Engineer: The target is a carboxypeptidase regulatory-like domain-containing protein from unclassified Armatimonadota.

Target sequence: MAVLVAVFVAGCNSASTKGKWVMANQAIGSAADAPPEIISGMELELLNNGRFKMTGFPPLEGTYTDSNGILTLKPTEKRAPTYKLVWEKDRYRQEEPKLNAPTFWVRPPEPAPAKK

Starting minibinder: DEERLKKRKKKREEIIKEILKKYGLKEKNLLRQISGDNEWLKVIDPKKKKIKLTIHFYEEDEVDVYGDKPLPEEVKKKIEKKYGVKISSYKVN

Predicted complex (target, then binder):
């Protein structure tokens, strides 16, 4: 009997999506597999209630869905694009809107220990 | 329609160059997002790894500029007159 499918689905995901993400991209001229570098000024927060907040120029907010490794952000602002982010191992790759450099959303790095 | 879109694209590229020149920024640090008739550009300061400027093009003739300082009025009016666009410039904290 196919009990295996239920176990597979239960093991994977959804709590790991909520919370904060930051933008990172590959530097121009880096090797094709160079790790992306974090760009400050763009933070994404996925809330428990299905809404998101994105800081930036200008800030955006709206609703999100997360299905089959695809995170879709729909801003309330009508002139803003829908975002499509695709899960890849430990990060989201921004697929839409399409950017001219590989761009990702990653968990923020751990804060440095408190000042001394 | 195709001719109109080519003309619009060329106009936008020229506007981008003039705005970047005023902020001392280069096109090579430009992240470009296109969604239909709209185009959103984020310009990254490569030394600070920080977004310094965003330019939004809407429709045929609207431009919004978000930066750490507003475009000087002289530059704004020059671009608006030269290209027949309306620019809204905002300071972002």
């Amino acid at each position: 009997m196919a009990v295996l499918v239920a176990v597979f689905v239960a093991g994977c995901n959804s709590a790991s999506t909520k919370g904060k993400w930051v933008m990172a991209n590959q530097a121009i001229g880096s090797a094709a597999d160079a790790p992306p570098e974090i760009i400050s000024g763009m933070e994404l927060e996925l809330l428990n209630n299905g809404r998101f907040k994105m800081t930036g120029f200008p800030p955006l907010e709206g609703t999100y869905t997360d299905s089959n490794g695809i995170l879709t952000l729909k801003p309330t602002e009508k002139r803003a694009p829908t975002y499509k982010l695709v899960w890849e191992k430990d990060r989201y790759r921004q697929e839409e809107p399409k950017l001219n450099a590989p761009t990702f959303w990653v968990r923020p790095p751990e804060p440095a220990p408190a000042k001394k | 329609d195709e001719e109109r879109l080519k003309k619009r694209k060329k106009k936008r590229e020229e506007i981008i160059k003039e705005i970047l020149k005023k902020y001392g920024l280069k096109e090579k640090n430009l992240l470009r997002q296109i969604s239909g008739d709209n185009e959103w550009l984020k310009v990254i300061d490569p030394k600070k790894k920080k977004i310094k400027l965003t330019i939004h093009f809407y429709e045929e003739d609207e431009v919004d500029v978000y930066g750490d300082k507003p475009l000087p009025e002289e530059v704004k009016k020059k671009i608006e007159k030269k290209y027949g666009v309306k620019i809204s410039s905002y300071k972002v904290n």

Analyst: Every structure and effect described here comes from a computed prediction, not a measurement.

Engineer: Is K52M, in the binder's third strand, predicted to harm or help the complex?

Analyst: It helps greatly, and the change is kept. Like the lysine, Met52 only grazes target Phe57. Binder Lys49 gains a backbone hydrogen bond to target Ser40, while binder Ile51 loses contact with target Ile39. An uncharged side chain may suit the aromatic neighbourhood better, but these contacts hardly explain so large a gain.

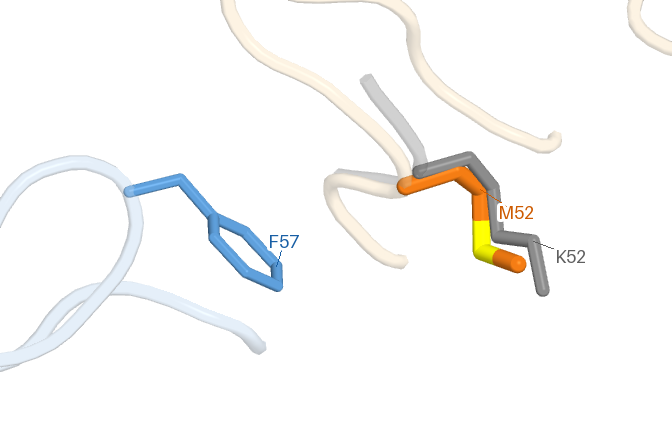
K52M beside target Phe57, with the old side chain gray, the new one orange and target residues blue. Here and below, any dashes link polar atoms that lie close in one sampled model; a bond that most other predictions lack is treated as absent in the text.

Engineer: Going by predicted binding, would I regret ordering I44L, in strand two?

Analyst: Probably; it is far worse than the best design so far. Both isomers rest against target Ile39. Binder Ile51 regains that residue but leaves target Phe57, binder His56 leaves target Pro58, and the new bond from Lys49 disappears. Isoleucine's branching near the backbone favors strands and may hold this region in place.

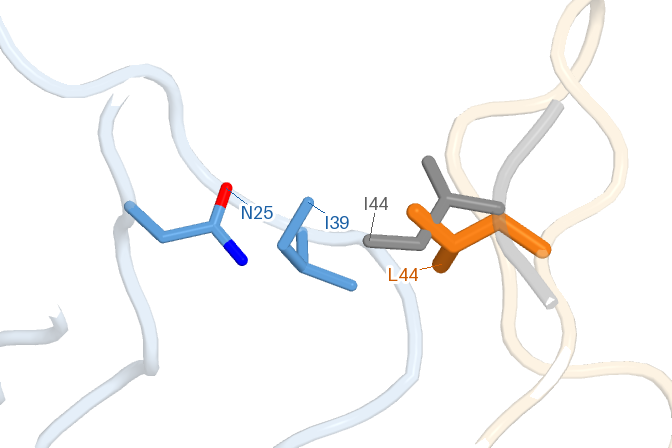
I44L with target Asn25 and Ile39.

Engineer: Does T54S, in strand three, gain or lose predicted affinity against the best design so far?

Analyst: It gains, so Ser54 joins Met52. Both threonine and serine lie against target Phe57 and hydrogen-bond to its backbone, and binder Ile51 now recovers target Ile39. Dropping the methyl group may let the strand settle closer while keeping the hydroxyl.

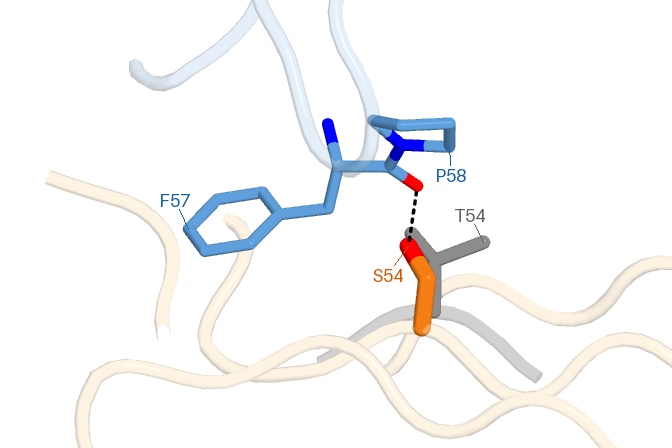
T54S with target Phe57 and Pro58.

Engineer: Is H56Q, in the same strand, harmful or helpful in the model?

Analyst: Helpful, and Gln56 is carried forward too. It touches target Pro58, as histidine does. Binder Trp40 gains target Pro58 and Leu60, and binder Lys42 hydrogen-bonds to the backbone of target Phe57. Binder Ser54 gives up its bond there, binder Tyr66 leaves Phe57, and binder Arg32 loses some contact with target Asn100. Flexible glutamine may leave the tryptophan more room than a ring does.

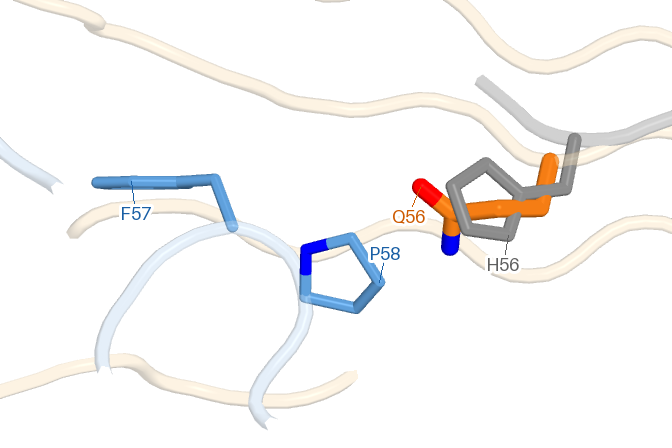
H56Q with target Phe57 and Pro58.

Engineer: Would the binding prediction make me regret L31F, in strand one?

Analyst: Probably; it gets worse, so leucine stays. Leu31 sits against target Met23 and Leu99. Phenylalanine keeps Leu99 but trades Met23 for target Asn25, Ile28 and Ala101, and the salt bridge from binder Asp64 to target Arg79 breaks. The ring may fit poorly where leucine sits, and reaching more residues does not compensate.

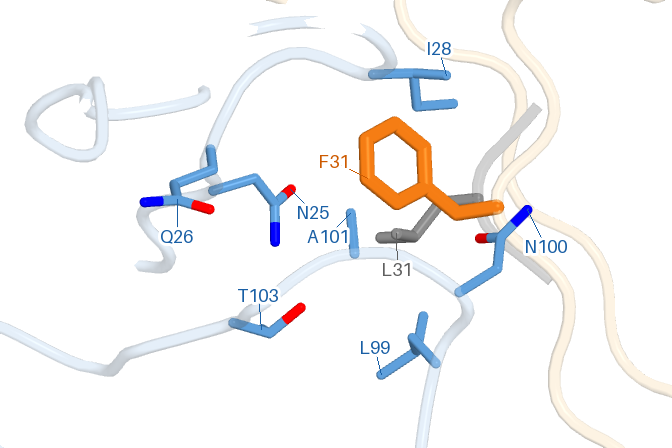
L31F with target Asn25, Ile28, Leu99, Ala101 and their neighbours.

Engineer: Does the neighbouring R32H gain or lose modelled affinity?

Analyst: Neither, so Arg32 remains. Both residues hydrogen-bond to target Asn100 through their own backbone, including a backbone-to-backbone link. Binder Asn38 adds a bond to the backbone of target Arg79, with no evident benefit. Arginine's full positive charge seems dispensable here.

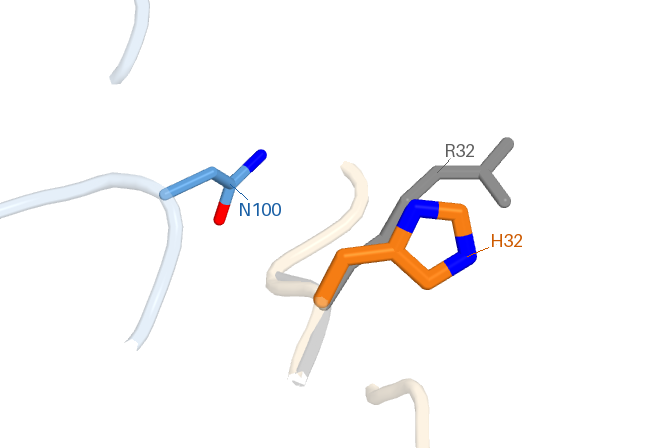
R32H with target Asn100.

Engineer: Is L30F, also in strand one, expected to harm or help?

Analyst: It is roughly neutral and is not adopted. Leucine and phenylalanine make the same hydrogen bond from their backbone to target Asn100. That bond does not use the side chain, which may be why the larger ring makes little difference.

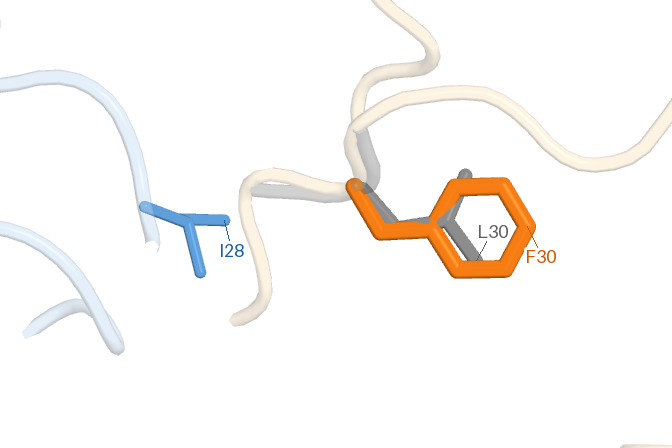
L30F with target Ile28.

Engineer: Is Y58V, in strand three, an order I'd regret on predicted binding?

Analyst: Probably; it is far worse than the best design so far. Binder Tyr58 lies against target Arg79, and valine still touches it, so no partner is lost. An aromatic ring can offer arginine a broad face and a cation–π attraction, which valine cannot. That is a plausible reason for the drop.

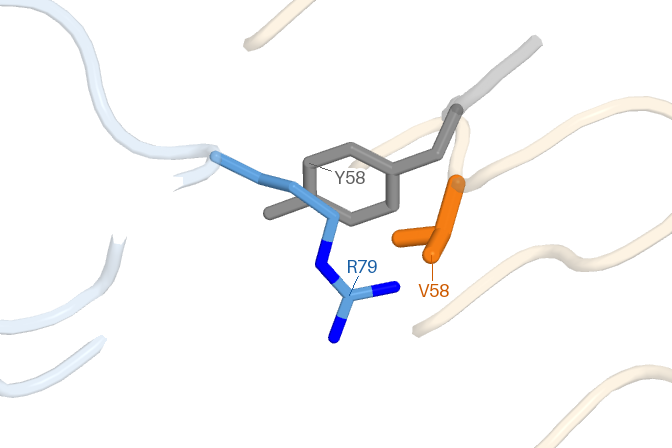
Y58V with target Arg79.

Engineer: Back in strand one, does predicted affinity rise or fall with R32S?

Analyst: It falls, and the mutant is set aside. Serine keeps one hydrogen bond to target Asn100 but loses the backbone-to-backbone link that arginine and histidine share. Binder Asp64 also loses its salt bridge to target Arg79. A larger side chain may help position this strand's backbone.

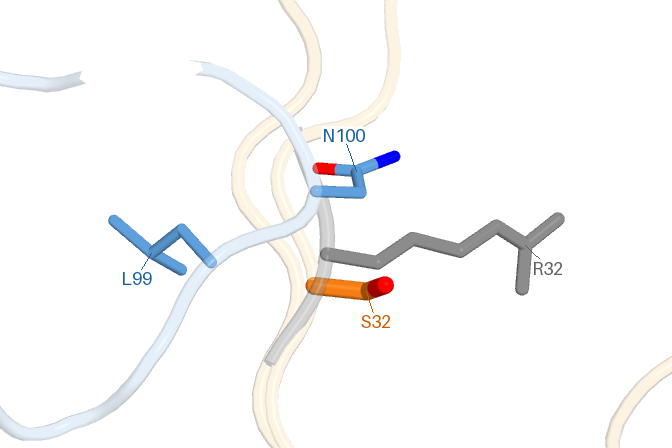
R32S with target Leu99 and Asn100.

Engineer: Does the model find N38D, in strand two, harmful or helpful?

Analyst: Neither, so Asn38 stays. Both side chains only brush target Arg79. A negative charge near arginine can be attractive, but no salt bridge forms, perhaps because this position is too peripheral.

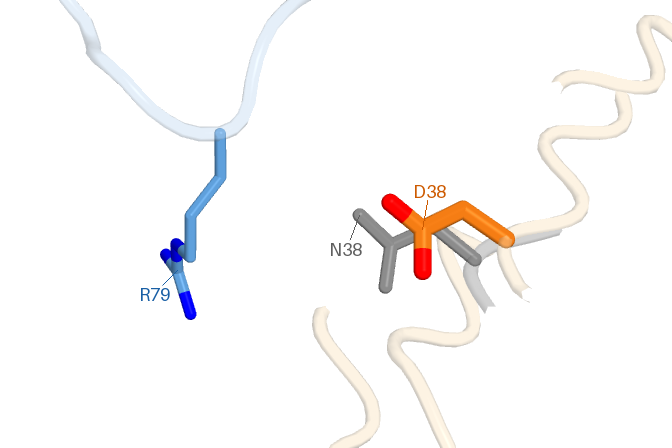
N38D with target Arg79.

Engineer: Would I regret ordering Q56R, in strand three, given its computed binding?

Analyst: Probably; it gets worse, and Gln56 stays. Arginine keeps target Pro58 and adds a salt bridge to target Glu77. However, binder Trp40 leaves Pro58, and binder Lys42 loses its bond to target Phe57. Both contacts are also absent with histidine, so glutamine seems to accommodate its neighbours best.

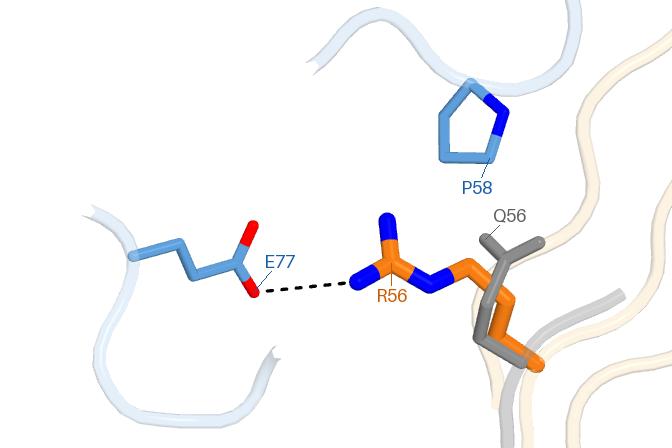
Q56R with target Pro58 and Glu77.

Engineer: Does V92N, in strand five, gain or lose predicted affinity?

Analyst: It loses, so valine is retained. Both residues contact target Gly56 and Phe57, but with asparagine, binder Lys42 loses its bond to Phe57. A polar amide is probably a poorer partner than valine for that aromatic ring.

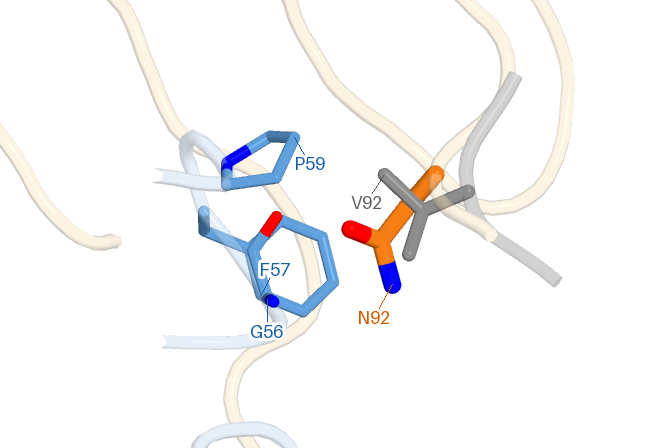
V92N with target Gly56, Phe57 and Pro59.

Engineer: Is G67A, in strand four, predicted to be harmful or helpful?

Analyst: Roughly neutral, and glycine stays. With or without the methyl group, this position makes only glancing contact with target Phe57. The salt bridge from binder Asp64 to target Arg79 disappears here too, so its loss alone probably does not explain the setbacks in other mutants.

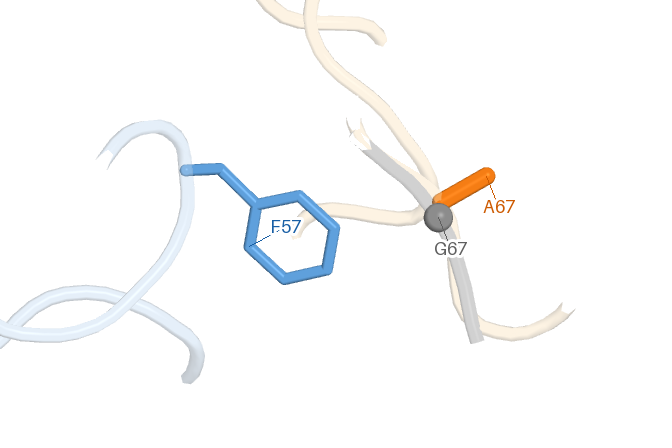
G67A with target Phe57.

Engineer: On modelled binding, would I regret K50N, in strand three?

Analyst: Probably; it is worse than the best design so far. Lys50 skims target Ile39 and Ser40, and asparagine skims only Ser40. Next door, binder Ile51 loses target Met23 and its backbone pairing with Ser40. Binder Ser54 replaces Lys42 in bonding to target Phe57, which binder Tyr66 touches again. Asparagine is less suited to strands and may disturb the pairing.

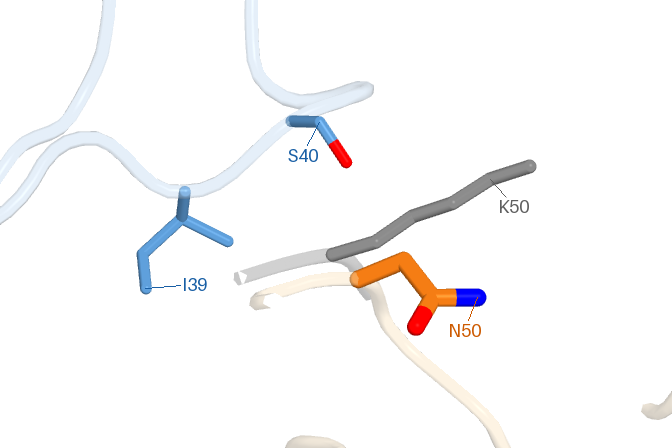
K50N with target Ile39 and Ser40.

Engineer: Is V92F, in strand five, expected to gain or lose affinity?

Analyst: It loses, and Val92 stays. Phenylalanine keeps target Phe57 but not Gly56, and binder Ile51 leaves target Met23. Again binder Ser54 takes over the bond to Phe57 from Lys42, and Tyr66 returns to that residue. Taken with asparagine, this suggests the position needs something both compact and nonpolar.

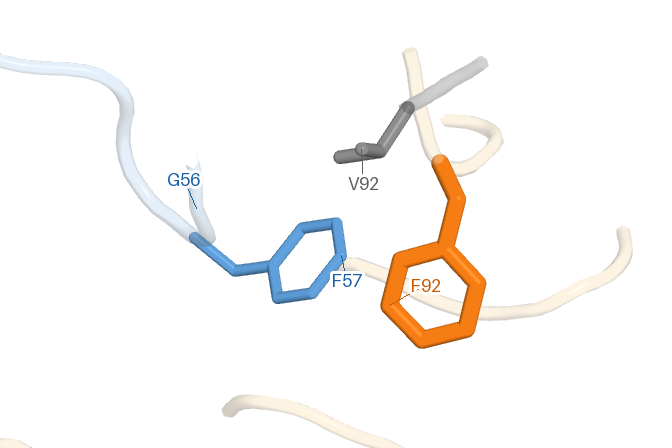
V92F with target Gly56 and Phe57.

Engineer: Does Y66W, in strand four, harm or help the predicted complex?

Analyst: Neither, so tyrosine remains. Both rings lie against target Pro58 and Pro59, a common pairing of aromatics with prolines. Binder Lys42 loses its bond to target Phe57 at no clear cost, so that bond alone seems not to be decisive.

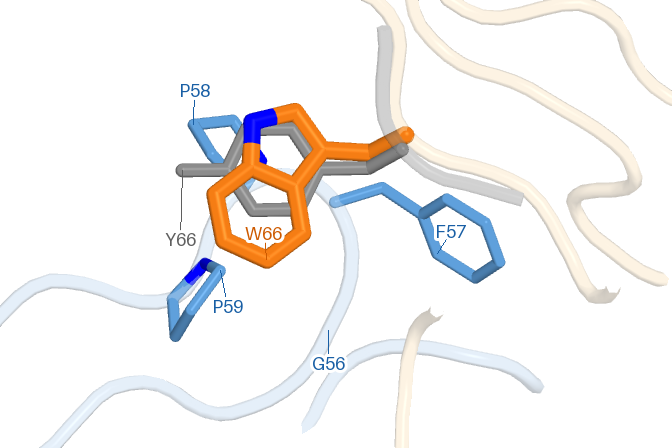
Y66W with target Gly56, Phe57, Pro58 and Pro59.

Engineer: Would the predicted binding of R32D, in strand one, make me regret ordering it?

Analyst: Probably; it is far worse than the best design so far. Like serine, aspartate keeps one bond to target Asn100 but loses the backbone-to-backbone link. Binder Asp64 parts from target Arg79, and binder Lys42 from target Phe57. Aspartate is short, negative and a poor strand former, which may explain why it fares worse than serine.

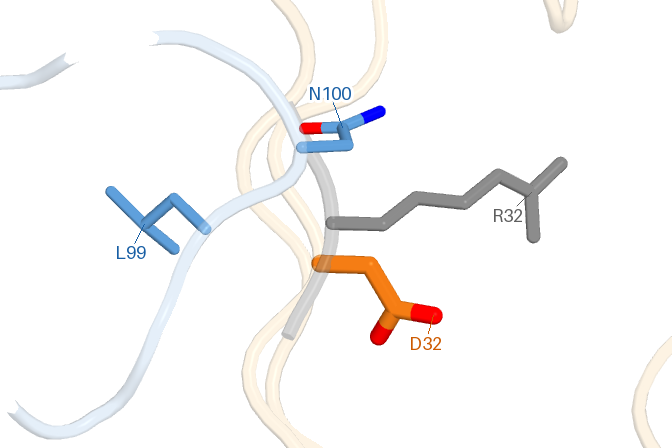
R32D with target Leu99 and Asn100.

Engineer: Which design is best overall?

Analyst: The one carrying K52M, T54S and H56Q. It is predicted to bind far better than the starting design, with a confidently modelled interface.

Final sequence: DEERLKKRKKKREEIIKEILKKYGLKEKNLLRQISGDNEWLKVIDPKKKKIMLSIQFYEEDEVDVYGDKPLPEEVKKKIEKKYGVKISSYKVN

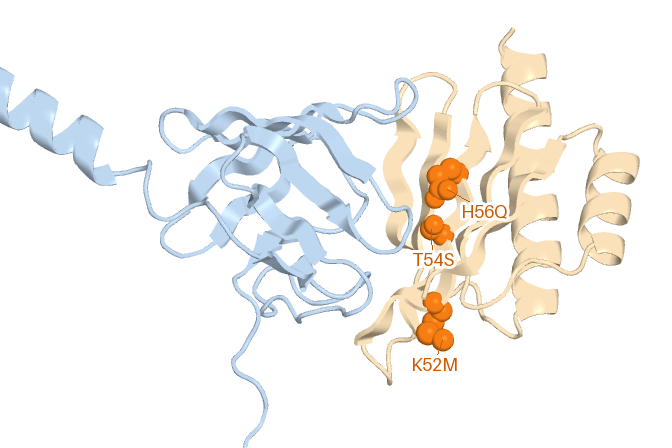
The final complex, with the target pale blue, the binder pale orange and the side chains that differ from the start as orange spheres.

Engineer: What does this target want from a binder?

Analyst: The predictions favor close-fitting side chains along the target's loops. Around target Phe57, Pro58 and Pro59, they favor small Ser54, neutral Gln56, compact Val92 and an aromatic at binder position 66, with Met52 nearby and Trp40 reaching Pro58 and Leu60. At target Arg79, they favor the ring of binder Tyr58, accompanied by salt bridges from Glu62 and Asp64.

Near target Ile39 and Ser40, they favor binder Ile44 and Lys50, with Lys49 and Ile51 pairing to the target's backbone. Near target Leu99 and Asn100, they favor binder Leu31, and arginine or histidine at 32.

The predictions argue against leucine at binder position 44, valine at 58, serine or aspartate at 32, asparagine at 50 or 92, phenylalanine at 31 or 92, and arginine at 56. In these models, an extra contact or salt bridge does not make up for disturbing the fit around it.